Designing a binder for the strand face of a Paenibacillus DUF4878 protein

The target is a DUF4878 domain-containing protein from Paenibacillus, and the surface covered here is a set of neighboring strands. It is a mixed surface: acidic side chains at several points, a lysine, a threonine and some greasy leucine and valine. The binder is a 68-residue minibinder, mostly helical, that lays its first helix across those strands. Everything below, structures and outcomes alike, is computed from predicted models of the interface, not measured in a lab.

Target sequence: MVYLDHSQLAGDELELVKIANLAAEHQNDGDEQAYFSLFDSKRDPNMKMASYKITKMLLESVSVKSETSALIVALVTTVENGENTRLYSFIKENGKWKITDID

Starting binder sequence: QITPRQFNRLLIHAQARAAEGPDFSDEVRRQFKSLKAEARESDDYDGVFEIARDFAAEQGVELSLDDV

In the starting model, the binder's first helix does most of the work. I12 sits against the target's T85, L87 and D103, and Q15 rests on L87. N8 hydrogen-bonds to the backbone of T85, and H13 hydrogen-bonds to E60. R9 pairs with E60 and also hydrogen-bonds to T85. Charge pairs ring this core: R5 with E83, E20 with K65, and, from the second helix, K33 with D101 and K36 with D103. Each design below changes one or two binder residues in the incumbent, the best design so far.

The first design pairs R5E with I12Y. R5 holds a salt bridge to the target's E83, while I12 fills the space over T85, L87 and D103. With R5E and I12Y in place, predicted binding is far weaker than for the incumbent, which stays. The model no longer settles on a trustworthy pose, so the new contacts can't be read. One likely factor is that E5 would put a negative charge near E83, though the pair can't tell us how much the bulkier tyrosine matters.

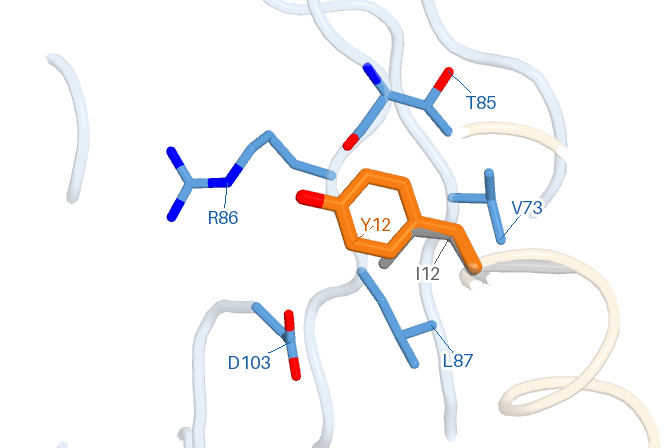
Close-up of I12Y laid onto the earlier pose, with the old side chain gray, the new one orange and target residues V73, T85, R86, L87 and D103 blue. Throughout, dashed lines are the polar contacts of just the one model drawn; the text goes by what most predictions agree on, which may be fewer bonds.

Next come R9T and E20A. R9 bridges to the target's E60 and hydrogen-bonds to T85; E20 pairs with K65. Here's the takeaway for R9T with E20A: predicted binding holds steady, and the incumbent is kept. T9 still hydrogen-bonds to T85 and rests against it, but the bridge to E60 is gone, and A20 makes only marginal contact with K65. Keeping a polar group beside T85 may be what cushions the loss of charge.

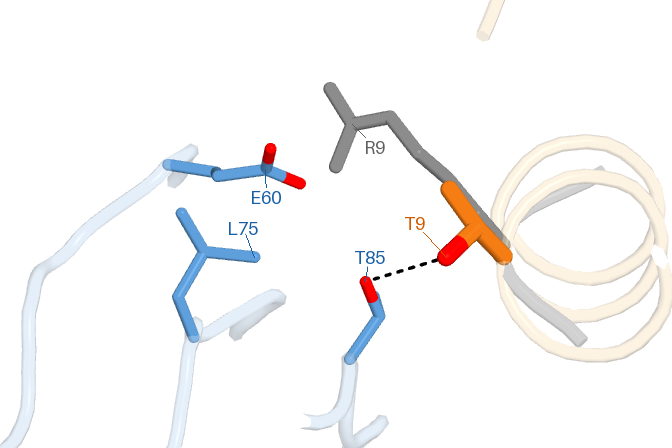
Close-up of R9T, with target residues E60, L75 and T85.

Another design combines R9L with H13Q, changing both binder residues that reach the target's E60. H13 does so through a hydrogen bond, R9 through its salt bridge. R9L with H13Q: a much worse binder, by prediction, so the incumbent remains. No reliable pose comes out. Leucine can neither pair with E60 nor hydrogen-bond to T85 through its side chain, which is a plausible cause, but the share owed to H13Q is unknown.

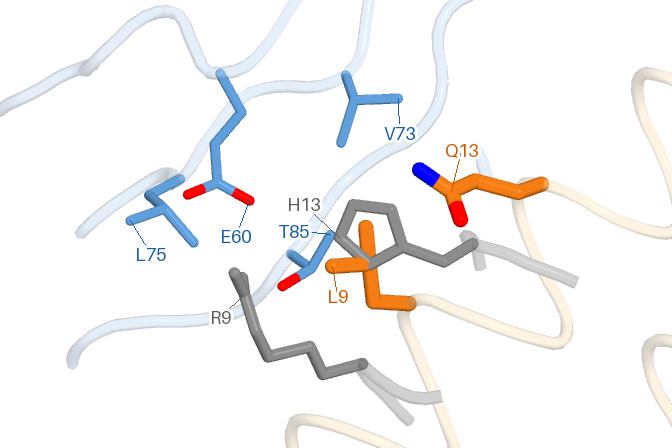
Close-up of R9L and H13Q, with target residues E60, V73, L75 and T85.

R5V and E20M go in together. In the incumbent, R5 pairs with the target's E83 and E20 with K65, so this design gives up two salt bridges. For the R5V and E20M variant, predicted affinity for the target rises by a large margin, and it becomes the new incumbent. M20 now lies across S63, K65 and L71, while V5 only grazes E83 and N84. Elsewhere, Q15 gains a hydrogen bond to D103 and K36 loses its salt bridge there. Methionine's greasy contact with L71 probably helps, but the two mutations were not separated.

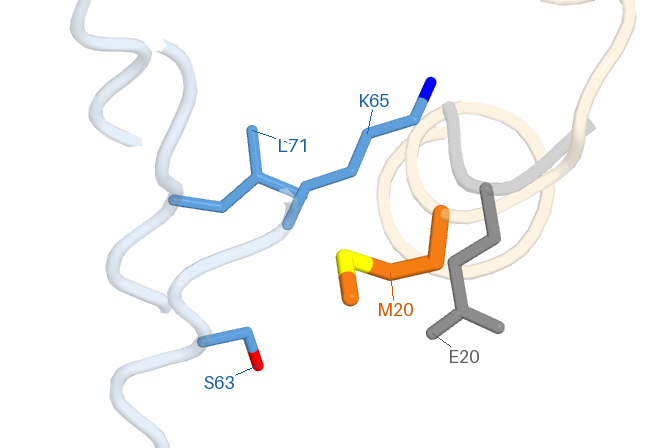
Close-up of E20M, with target residues S63, K65 and L71.

R29K tests the second helix. In the new incumbent, R29 forms a salt bridge with the target's D101. The computed effect of R29K is neutral for binding, and the incumbent stays. K29 keeps the salt bridge and rests against D101 as well. Since lysine and arginine both carry a positive charge, an even result makes sense.

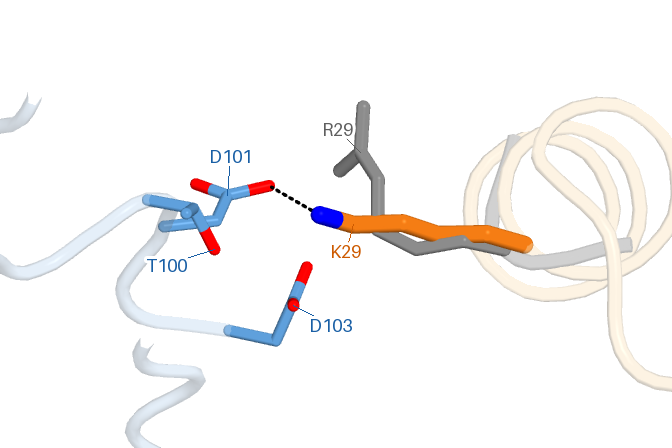
Close-up of R29K, with target residues T100, D101 and D103.

R9I returns to the arginine that bridges to the target's E60 and hydrogen-bonds to T85, this time with no second mutation. With R9I in place, predicted binding is far weaker than for the incumbent, which is retained. The modelled complex loses its dependable arrangement. Isoleucine has no charge for E60 and no side-chain hydrogen bond for T85, a likely explanation.

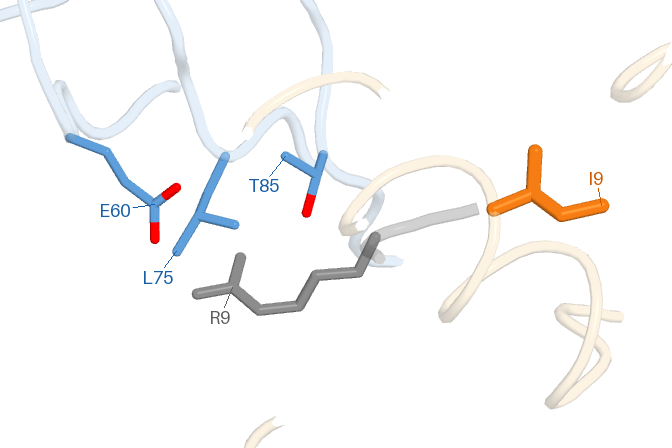
Close-up of R9I laid onto the earlier pose, with target residues E60, L75 and T85.

Q15E and A16R change two neighbors in the first helix. Q15 lies on the target's L87 and hydrogen-bonds to D103, and the small A16 also sits on L87. Here's the takeaway for Q15E with A16R: predicted binding deteriorates sharply, and the incumbent stands. The prediction offers no pose to rely on. A negative charge near D103 and a long, charged side chain over L87 both look unfavorable, and the pair doesn't say which matters more.

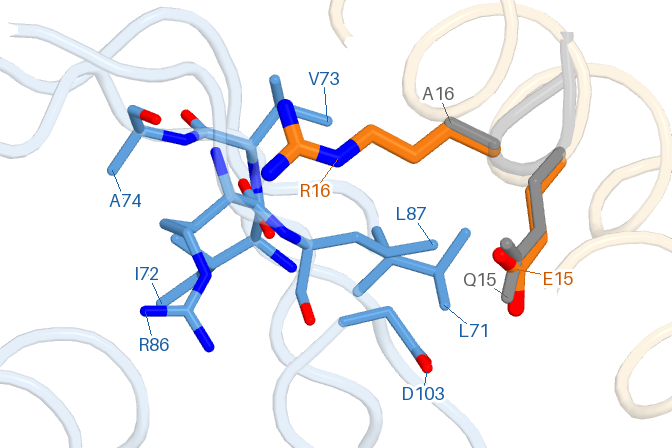
Close-up of Q15E and A16R laid onto the earlier pose, with target residues L71, I72, V73, A74, R86, L87 and D103.

V28I adds a little bulk in the second helix, at a position with no steady contact to the target. V28I: no real change in predicted binding, so the incumbent carries on. I28 has no steady target contact either. One greasy side chain replaces another away from the interface, which fits the flat result.

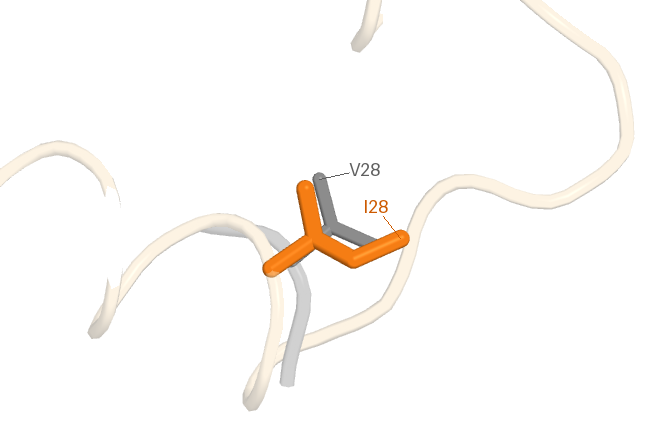
Close-up of V28I, where no target residue is close enough to be drawn.

A16G trims the alanine that rests on the target's L87 down to a bare hydrogen. For the A16G variant, predicted affinity falls a long way, and the incumbent is unchanged. The model gives no confident placement. Glycine removes the small greasy contact and also makes a helix more flexible; either could contribute.

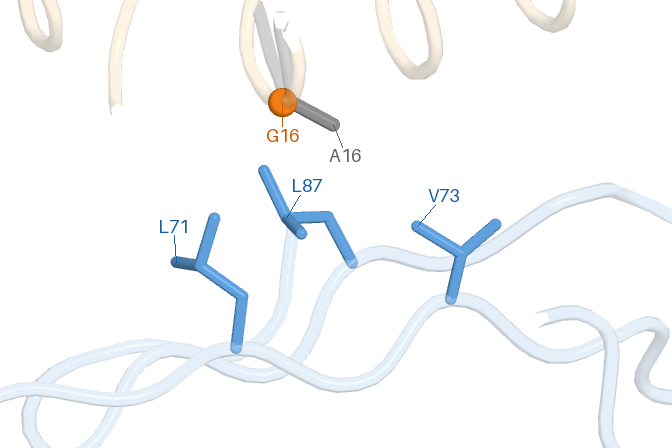
Close-up of A16G laid onto the earlier pose, with target residues L71, V73 and L87.

I12E puts an acid where isoleucine covers the target's T85, L87 and D103. The computed effect of I12E is strongly unfavorable for binding, and the incumbent holds its place. Again the pose can't be trusted. A charged side chain suits L87 poorly, and its negative charge would sit near D103, so a loss is unsurprising.

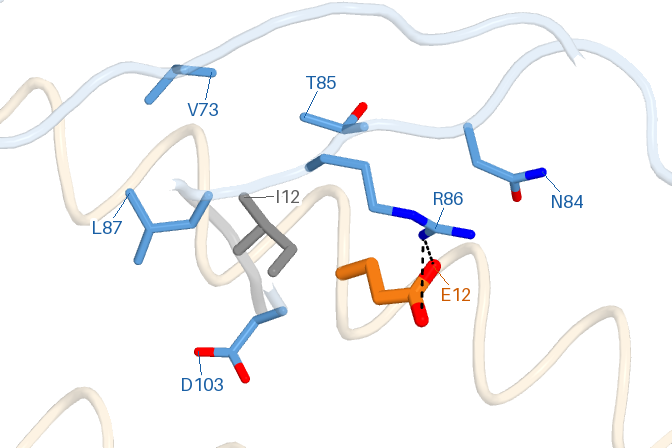
Close-up of I12E, with target residues V73, N84, T85, R86, L87 and D103.

A19V and K33E are made together. A19 lies against the target's L71, and its backbone hydrogen-bonds to K65. K33, which bridged to D101 in the starting design, now has only slight contact with D103. With A19V and K33E in place, predicted binding is far weaker than for the incumbent, which is kept. No firm pose emerges to show new contacts. Valine's extra bulk or glutamate's charge near D103 might be responsible; the pair can't decide between them.

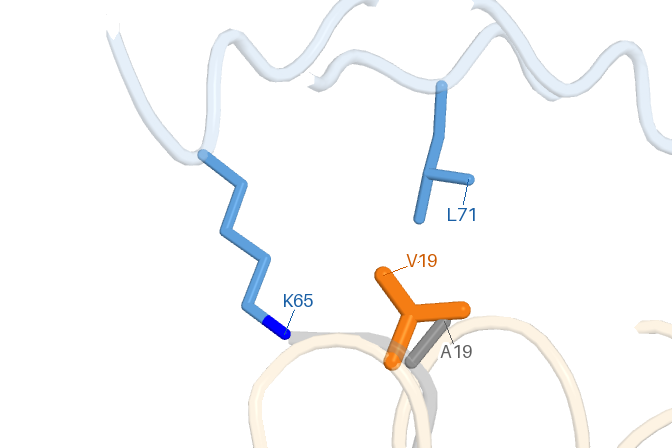
Close-up of A19V laid onto the earlier pose, with target residues K65 and L71.

Q59L swaps a polar residue for a greasy one in the third helix, where Q59 has no steady contact with the target. Here's the takeaway for Q59L: predicted binding improves, and this design becomes the incumbent. L59 makes no steady target contact either, so the interface doesn't explain the gain.

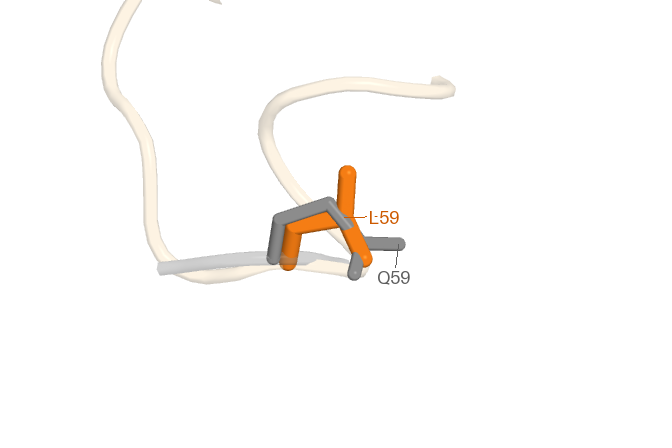
Close-up of Q59L, where no target residue is close enough to be drawn.

V28T and V68L also lie away from the target, one in the second helix and the other in the loop at the chain's end. Neither valine has a steady target contact. V28T with V68L: a better binder, by prediction, and the new incumbent. T28 and L68 don't touch the target steadily, so the contacts offer no reason, and the gain can't be assigned to either mutation.

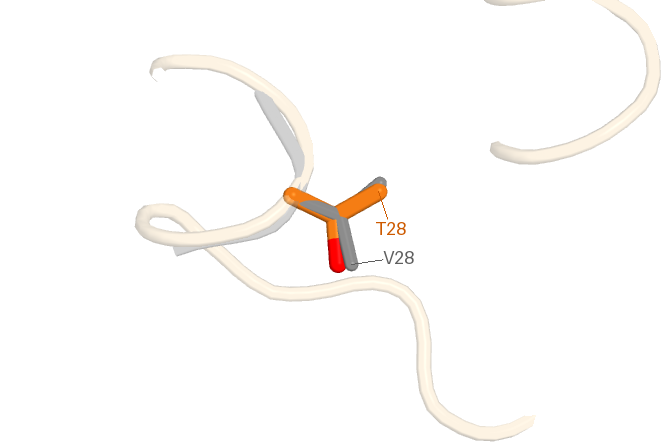
Close-up of V28T, where no target residue is close enough to be drawn.

H13F and R29M remove two polar contacts at once. H13 hydrogen-bonds to the target's E60, and R29 now forms salt bridges with both D101 and D103. For the H13F and R29M variant, predicted affinity drops steeply, and the incumbent stays. The model finds no convincing pose. Methionine can't neutralize the two aspartates, and phenylalanine can't hydrogen-bond to E60; either loss, or both, could matter.

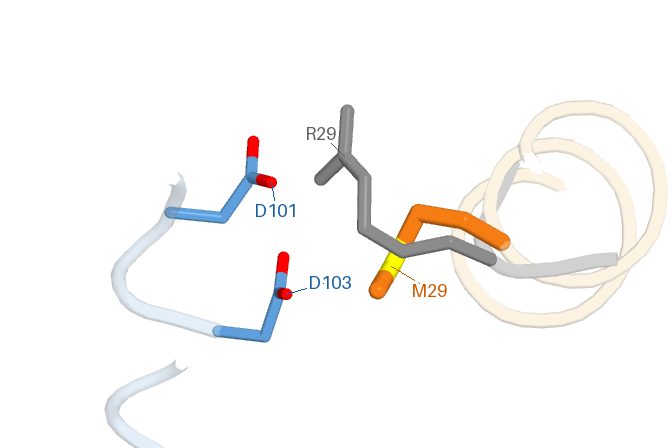
Close-up of R29M laid onto the earlier pose, with target residues D101 and D103.

R9M tries a long, flexible, uncharged side chain in place of the arginine that serves the target's E60 and T85. The computed effect of R9M is strongly unfavorable for binding, leaving the incumbent as it was. No pose can be read with confidence. Methionine has length but no positive charge for E60, which suggests that reach alone is not enough.

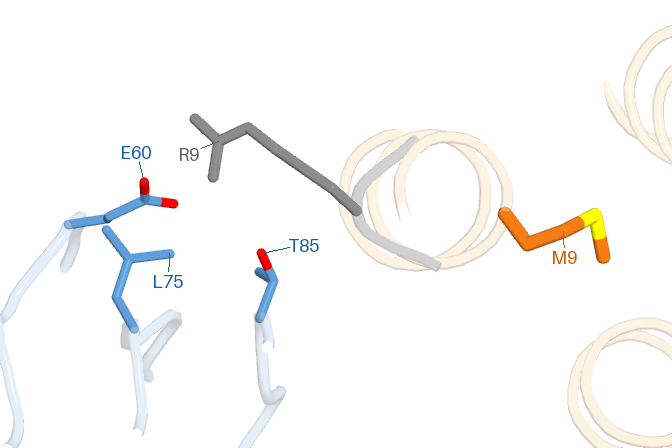
Close-up of R9M laid onto the earlier pose, with target residues E60, L75 and T85.

R9E reverses the charge at the same position, facing the same E60 and T85. With R9E in place, predicted binding is far weaker than for the incumbent, which is retained. The pose is lost here too. Glutamate is polar, but it would set a negative charge near E60, and repulsion is the likely trouble.

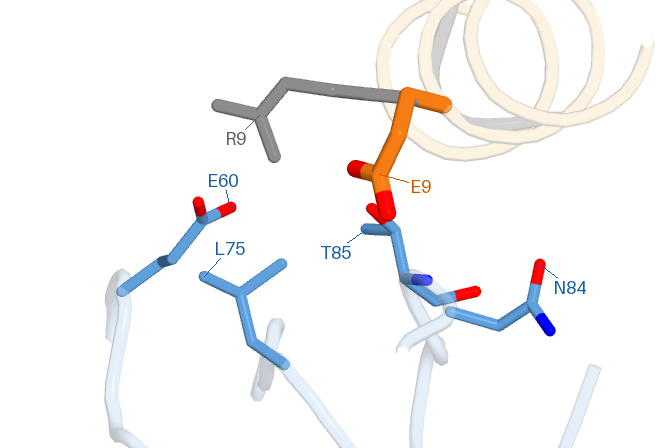
Close-up of R9E laid onto the earlier pose, with target residues E60, L75, N84 and T85.

The best design overall therefore carries R5V, E20M, Q59L, V28T and V68L, and its predicted binding is far stronger than that of the starting design.

Final binder sequence: QITPVQFNRLLIHAQARAAMGPDFSDETRRQFKSLKAEARESDDYDGVFEIARDFAAELGVELSLDDL

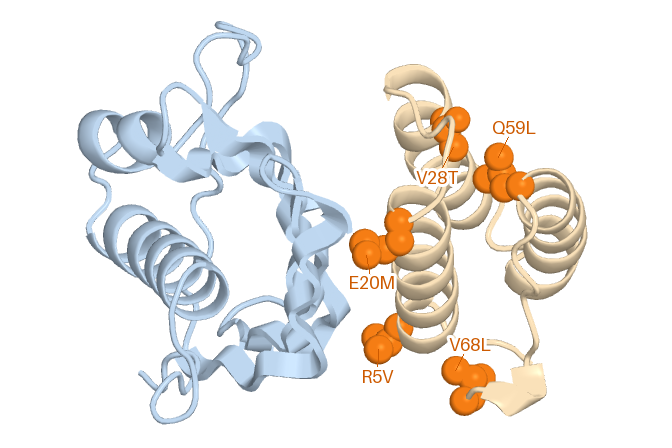
The whole final complex, with the target pale blue, the binder pale orange and the side chains that differ from the start shown as orange spheres.

What does this target want from a binder? The predictions favor a first helix that is greasy along its middle and polar where it meets E60 and T85. At position 12, isoleucine suits the patch around T85, L87 and D103, and an acid there is strongly disfavored. Position 16 favors alanine on L87: glycine alone is costly, and arginine did badly alongside Q15E. A19 and Q15 are best left alone, though their replacements were only tried in pairs.

Position 9 favors arginine, which answers E60 and T85 together. Leucine, isoleucine, methionine and glutamate all accompany large predicted losses, while threonine held steady, but only alongside E20A in the starting design. H13 looks worth keeping for E60, with the same caution about paired mutations.

At position 20, methionine over S63, K65 and L71 came with the largest gain, shared with R5V. Position 29 calls for a positive charge facing D101 and D103, and lysine serves about as well as arginine. The broad thing to avoid is adding negative charge beside E60, E83, D101 or D103. Finally, the gains from Q59L and from V28T with V68L suggest that residues off the interface deserve attention too, even when the contacts can't say why.